Engineer: What surface does the binder cover? The target is an SCP2 domain-containing protein from a candidate division WOR-3 bacterium, and the binder is a 91-residue minibinder.

Target: MKYIKRIYVKITFWFLGRIFTFLHKIDPEVEKYWQKIENAQTFGFFIEPSGPCLLIERVNRKIKTSSKCIENADILFIFKTLNSAFEVFTAQKSTIRSYAENRILIKGDIGEVMWFMRIVDRVEFYLFPRFIAKRVIKKLPEMNFLTLALRRFLLILRFVLG

Starting binder: GKKLKKKEKKELLLYIKFLLDFKNQFAKQLKEGKHESGKSSEKTVEVFDEYKEEVKEEVKEFDDDKELKKALKEYEKSIKDLKKLVKEKNQ

Folding the sequences together gives this model.
């Protein structure tokens, strides 16, 4: 059970990372949110005690991701247990509910954290089917079906071609 | 139905509490000098104000629910106090 949860979260982080590197190029709202974050350059998801992890690095408007575990990222989301992360990424709990239950710790400049959370919500919107996304995300983006289908296709194509 | 609407209310209350907690953390950072004052802090206040307006519209869907209105009023007051704090720090 614990081993399977770890693998699922690692795979989910890998998919999230791939979306993070490309989404701003096809979704103007994501680019707008990135531009609102003026100072933070490193953004981390860290599952205590030793991962899995996702690190997002912003350099010259380029987004790079890795599985590095950095405890001093400019913005850091810490899941206190593997099960806490699994619950969020399988849509058993919303991120807000998990935070309210003290299962997630968030560090960083609060104003920039709030913009980053909008980016995360939008990334998750693309990653998950609508019925899963509405359990995790507070407010779903308003997007017509054809636009969403096209953007998801472009993300899949980027995933395949690298 | 009635069970679904009760869940939606609970989630909205949690969201308002989340926003209030984040506002309190920001206020603490500002008072402790861990956050630069000036345009950066004003931009953060604008984000909290945007979220306030979104929540206000959502609360309207619950037809004068006393618990939601009380939570919203507390958040609105906290943002007013935050604006005053930011203004004082930017002098």

Analyst: Its first two helices cover a largely helical patch, where the target's Ile96, Tyr99, Ile110, Met114 and Trp115 lie among charged residues such as Glu38, Arg97 and Arg118. Every structure and binding outcome here is a computational prediction, not a measurement.

Engineer: What does Phe48Leu do in the binder's second helix?

Analyst: It is disfavored by the calculation. Phenylalanine reaches the target's Ile110 and Met114, but leucine reaches only Met114, probably filling this hydrophobic space less well.

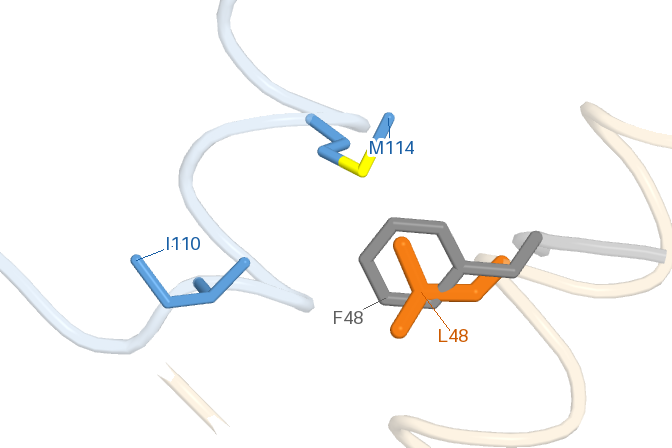
Phe48Leu beside the target's Ile110 and Met114, with the old side chain gray, the new orange and target residues blue. These views use one predicted model apiece and draw its polar contacts as dashes; the discussion ignores those that don't recur across predictions.

Engineer: And Glu50Pro, in the same helix?

Analyst: That is far inferior by the score. Glutamate forms a salt bridge with the target's Arg118, while the variant cannot be placed reliably. Proline removes the charge and likely distorts the helix.

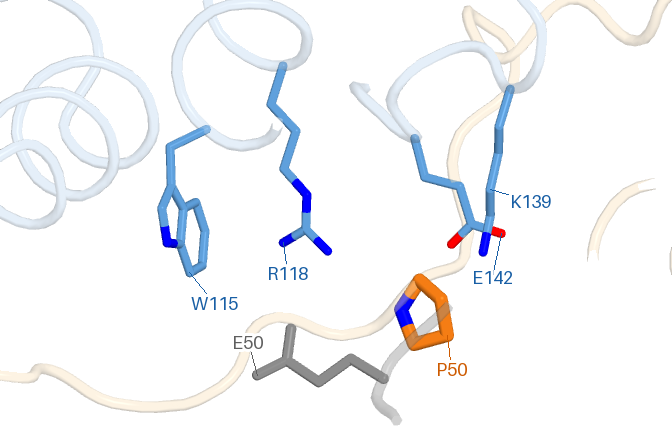
Glu50Pro laid onto the earlier pose, near the target's Trp115 and Arg118.

Engineer: What about Lys43Asn, earlier in that helix?

Analyst: It is computed to be strongly favorable and becomes the template. Lysine's salt bridge with the target's Glu38 gives way to hydrogen bonds with the target's Lys36 backbone and, through the binder's backbone, Trp115. A short, neutral side chain may fit more closely here, although some first-helix contacts fade.

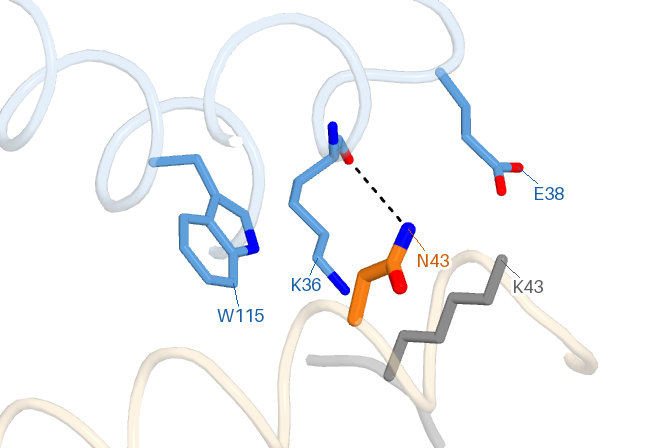
Lys43Asn with the target's Lys36, Glu38 and Trp115.

Engineer: How does Glu36Gln, in the binder's loop, fare with Lys39Tyr in the second helix?

Analyst: The score hardly moves, so the template stays. Glutamine escapes the like charge of the target's Glu38 but loses a hydrogen bond to its Asn39. Tyrosine trades a Glu38 salt bridge for broad contact and hydrogen bonds to the target's Trp115 and Lys36 backbone. The binder's Asn43 loses its own Lys36 bond, so gains and losses may cancel.

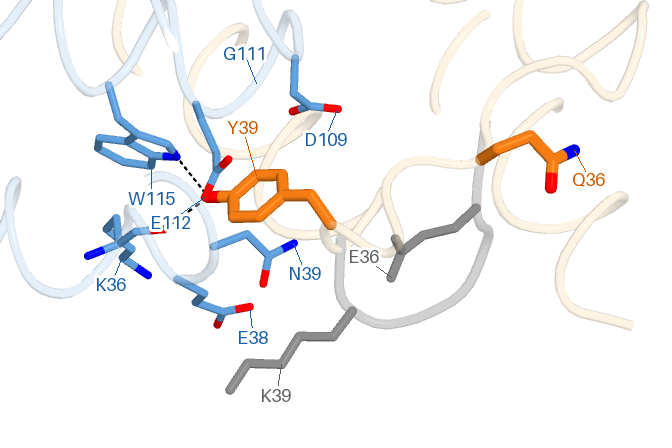
Lys39Tyr and Glu36Gln near the target's Lys36, Glu38 and Trp115, with the old binder laid onto the new pose.

Engineer: Phe26Ser in the first helix, with Thr44Arg in the second?

Analyst: The calculation is indifferent, and neither is kept. Serine still touches the target's Ile110. Arginine exchanges threonine's contact with the target's Gly111 for a salt bridge to its Asp109, but the binder's His35 loses its hydrogen bond to that aspartate, perhaps offsetting the gain.

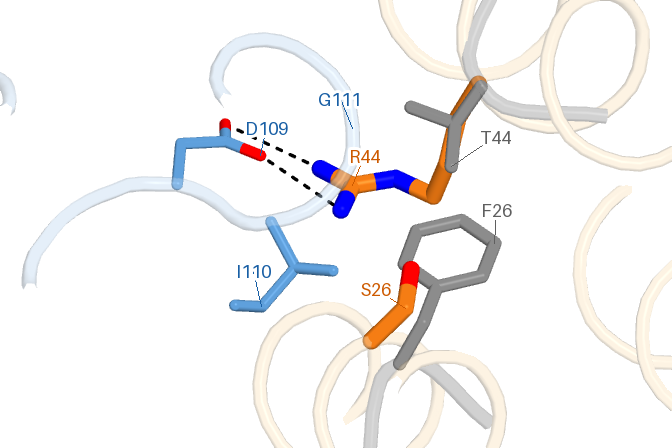
Thr44Arg and Phe26Ser with the target's Asp109, Ile110 and Gly111.

Engineer: What follows from Glu11Leu and Glu46Ser, one in each helix?

Analyst: The pair is heavily disfavored by the calculation. Leucine gives up a hydrogen bond to the target's Ser94 and a salt bridge to its Arg97. Serine loses the bridge to the target's Lys36 and only grazes Trp115, which glutamate leans against. Either lost charge could be responsible.

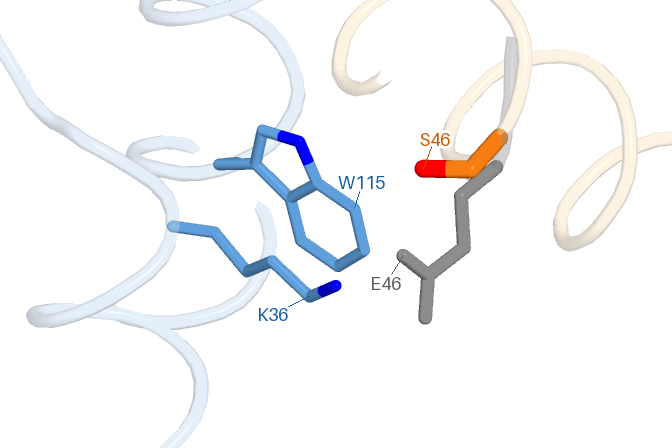
Glu46Ser with the target's Lys36 and Trp115.

Engineer: And Val47Ala, in the second helix?

Analyst: It is level with the template by the score and is not adopted. Alanine still meets the target's Met114 and Trp115, so a smaller nonpolar group appears sufficient.

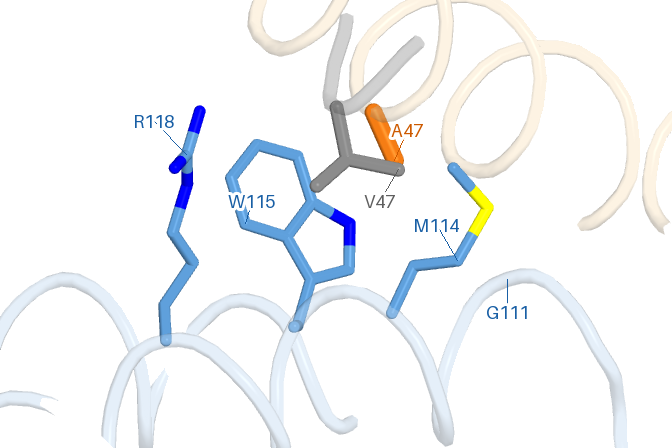
Val47Ala beside the target's Met114 and Trp115.

Engineer: Suppose Glu11Leu comes with Lys39Trp.

Analyst: This step is computed to be very unfavorable. No dependable binding arrangement emerges, and the charges that pair with the target's Arg97 and Glu38 are both gone. Glu11Leu now appears in two poor variants, which casts suspicion on it without isolating it.

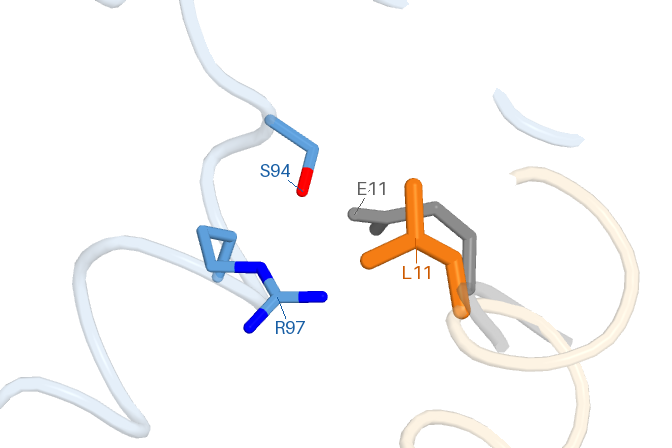
Glu11Leu laid onto the earlier pose, near the target's Ser94 and Arg97.

Engineer: What about Leu14Ala in the first helix, plus Val47Ser?

Analyst: By the score, that is markedly inferior. Leucine rests against the target's Ile96, Arg97 and Ala100, whereas alanine just brushes Ile96 and Ala100. Serine keeps valine's contact with the target's Trp115 but loses Met114. Since alanine is tolerated at 47, the hydroxyl may be unwelcome, though the loss at 14 could contribute.

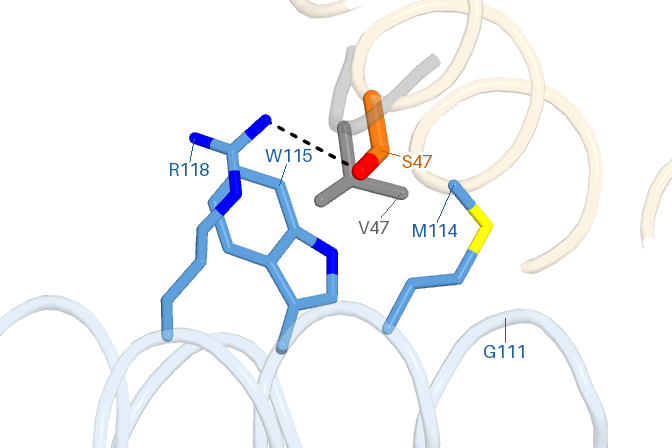
Val47Ser beside the target's Met114 and Trp115.

Engineer: How does Phe48Lys compare?

Analyst: The calculation strongly disfavors it and cannot settle on a placement. A charge replaces the ring beside the target's Ile110 and Met114, and burying it there is probably costly.

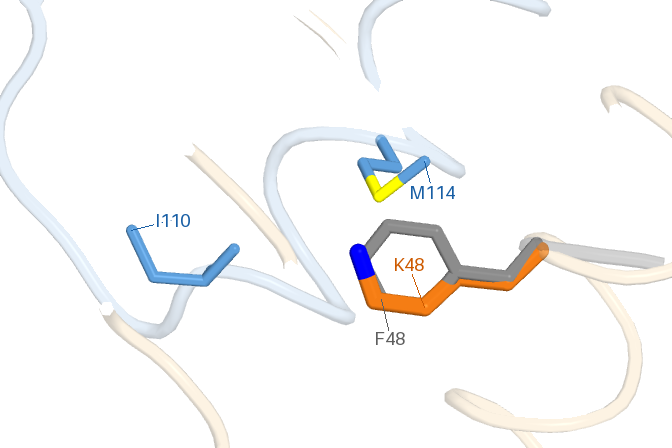
Phe48Lys with the target's Ile110 and Met114.

Engineer: And Leu14Asp together with Glu50Asp?

Analyst: They are computed to be about neutral, leaving the template in place. Asp14 loses leucine's contacts, while Asp50 leaves the target's Trp115 but keeps the bridge to its Arg118. Leu14 thus looks dispensable, which points tentatively to Ser47 as the earlier problem.

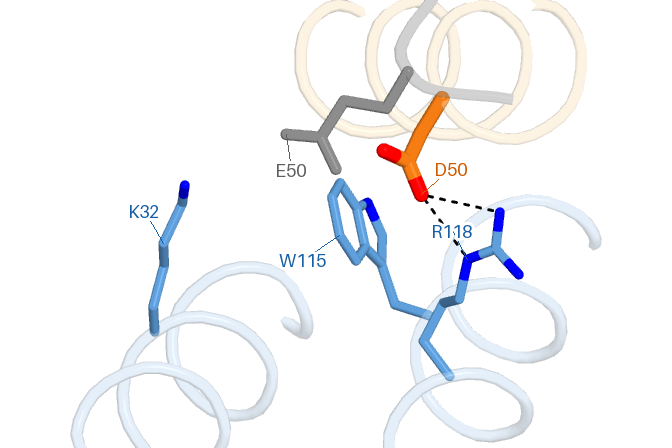
Glu50Asp with the target's Trp115 and Arg118.

Engineer: What does Phe48Asn do?

Analyst: It is inferior by the score. Like leucine, asparagine holds on to the target's Met114 but misses Ile110. All three replacements are consistent with a preference for a large hydrophobic ring.

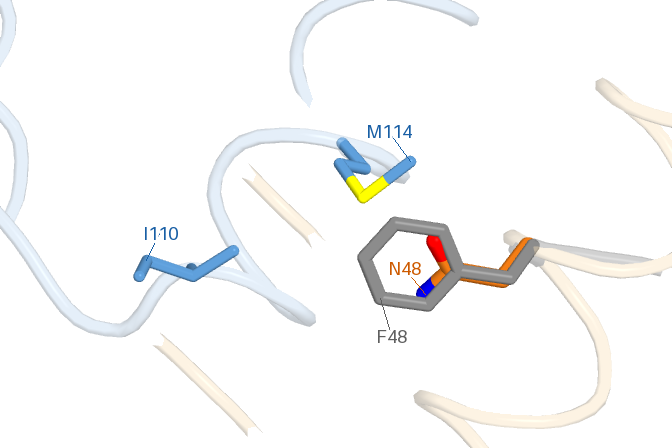
Phe48Asn with the target's Ile110 and Met114.

Engineer: What if Lys39Tyr accompanies Glu50Asp?

Analyst: The calculation has no real preference, so the template stands. Tyrosine again replaces the bridge to the target's Glu38 with wide contact and hydrogen bonds to its Trp115 and Lys36 backbone. Aspartate keeps the bridge to the target's Arg118 and adds a backbone hydrogen bond. These extra contacts bring no predicted gain.

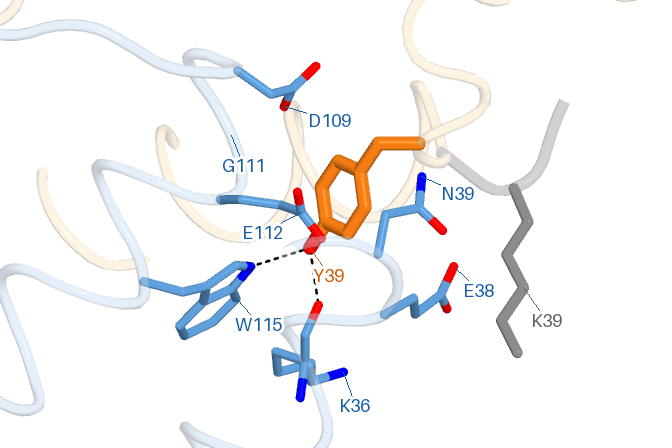
Lys39Tyr near the target's Lys36, Glu38 and Trp115, with the old binder laid onto the new pose.

Engineer: And Glu46Phe?

Analyst: It is computed to be sharply unfavorable. Glutamate pairs with the target's Lys36 and lies against its Trp115, but phenylalanine finds no lasting partner. This isolates position 46 and suggests that its charge matters, which also fits the serine variant.

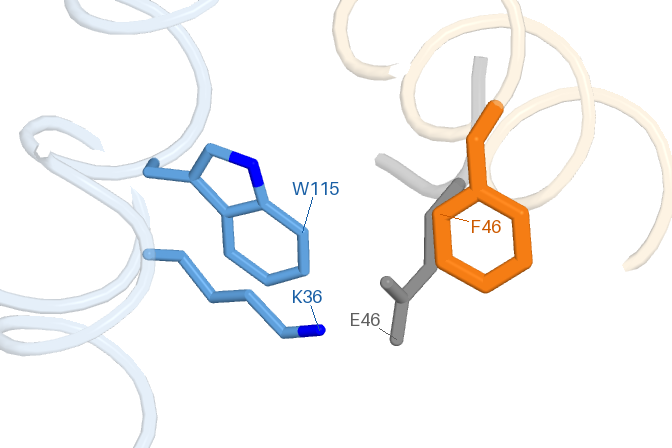
Glu46Phe with the target's Lys36 and Trp115.

Engineer: How about Phe22Met and Gln25Arg, in the first helix?

Analyst: The pair is favored by the calculation and forms the new template. Methionine keeps phenylalanine's contacts with the target's Ile110 and Met114, exchanging Tyr99 for Ile106. Arginine touches Ile110 as glutamine does, and adds hydrogen bonds to the target's Tyr99 and Ile106 backbone. The binder's Asp21 and Gln29 also gain hydrogen bonds, though its Phe48 leaves Ile110. Flexibility and longer reach may help, but neither replacement can take the credit alone.

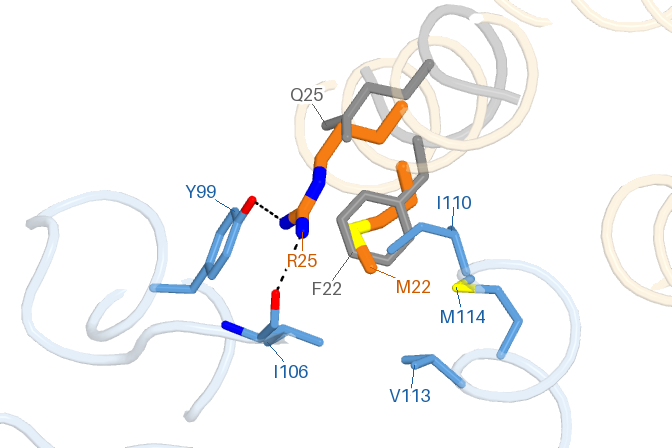
Phe22Met and Gln25Arg with the target's Tyr99, Ile106, Ile110 and Met114.

Engineer: Lys10Glu with Phe26Tyr, also in that helix?

Analyst: The score is essentially unchanged, and neither is carried forward. Glutamate only skims the target's Arg97, where lysine has no stable contact. Tyrosine covers the target's Ile110 and Gly111 just as phenylalanine does.

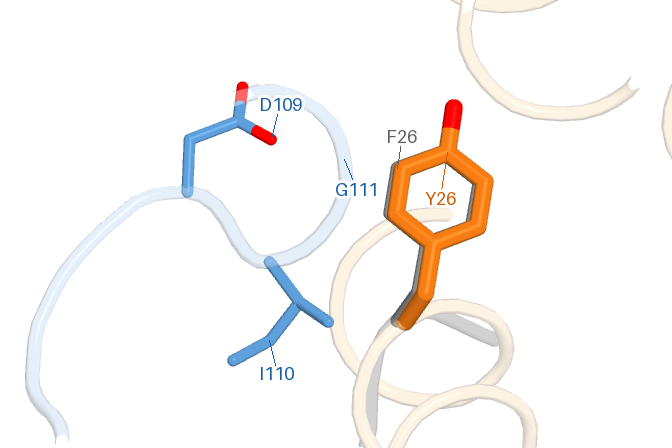
Phe26Tyr with the target's Ile110 and Gly111.

Engineer: What of His35Lys, in the loop?

Analyst: It is neither favored nor disfavored by the calculation, so histidine stays. A hydrogen bond to the target's Asp109 becomes a salt bridge, apparently an even exchange.

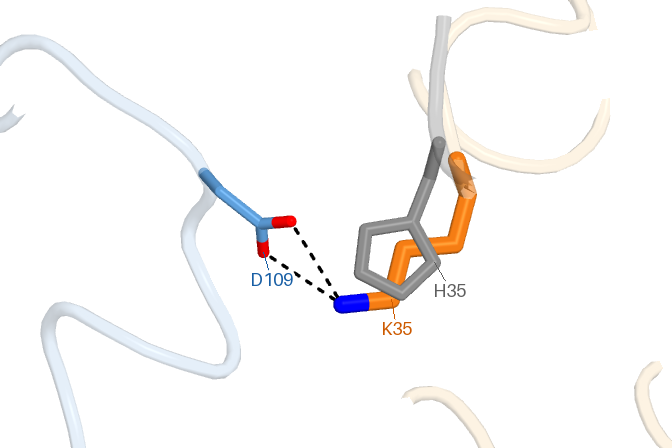
His35Lys with the target's Asp109.

Engineer: Which design comes out best overall?

Analyst: The one carrying Lys43Asn, Phe22Met and Gln25Arg. It is far superior to the start by the score, and its interface is predicted with confidence.

Final binder: GKKLKKKEKKELLLYIKFLLDMKNRFAKQLKEGKHESGKSSENTVEVFDEYKEEVKEEVKEFDDDKELKKALKEYEKSIKDLKKLVKEKNQ

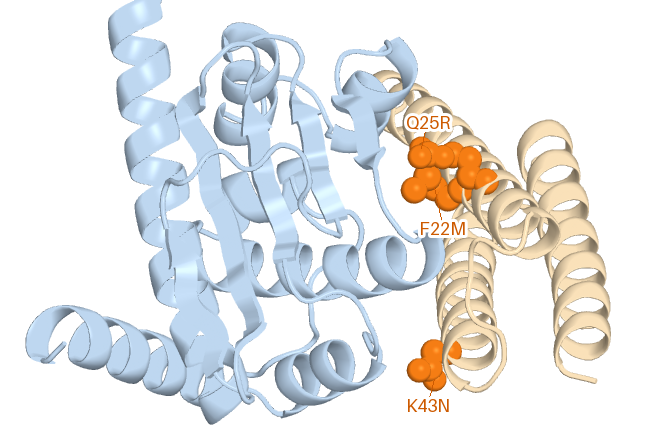
The final complex, with the target pale blue, the binder pale orange and side chains that differ from the start as orange spheres.

Engineer: So what does this target want from a binder?

Analyst: The predictions favor a hydrophobic center bordered by polar partners. The binder's Phe18, Met22, Phe48 and Tyr51 cover the target's Ile96, Ile106, Ile110 and Met114, although positions 18 and 51 are untested. Binder position 48 does best with phenylalanine, and 47 accepts valine or alanine. Around them, the predictions favor asparagine at 43, Arg25 paired with Met22, and glutamate at 46 facing the target's Lys36. They also support an acid at 50 facing its Arg118 and, less certainly, glutamate at 11 facing its Arg97.

They argue against proline at 50, smaller or charged residues at 48, removing the acid at 46 and possibly serine at 47. The added contacts of Tyr39 and the salt bridges of Arg44 and Lys35 bring no computed advantage in these variants.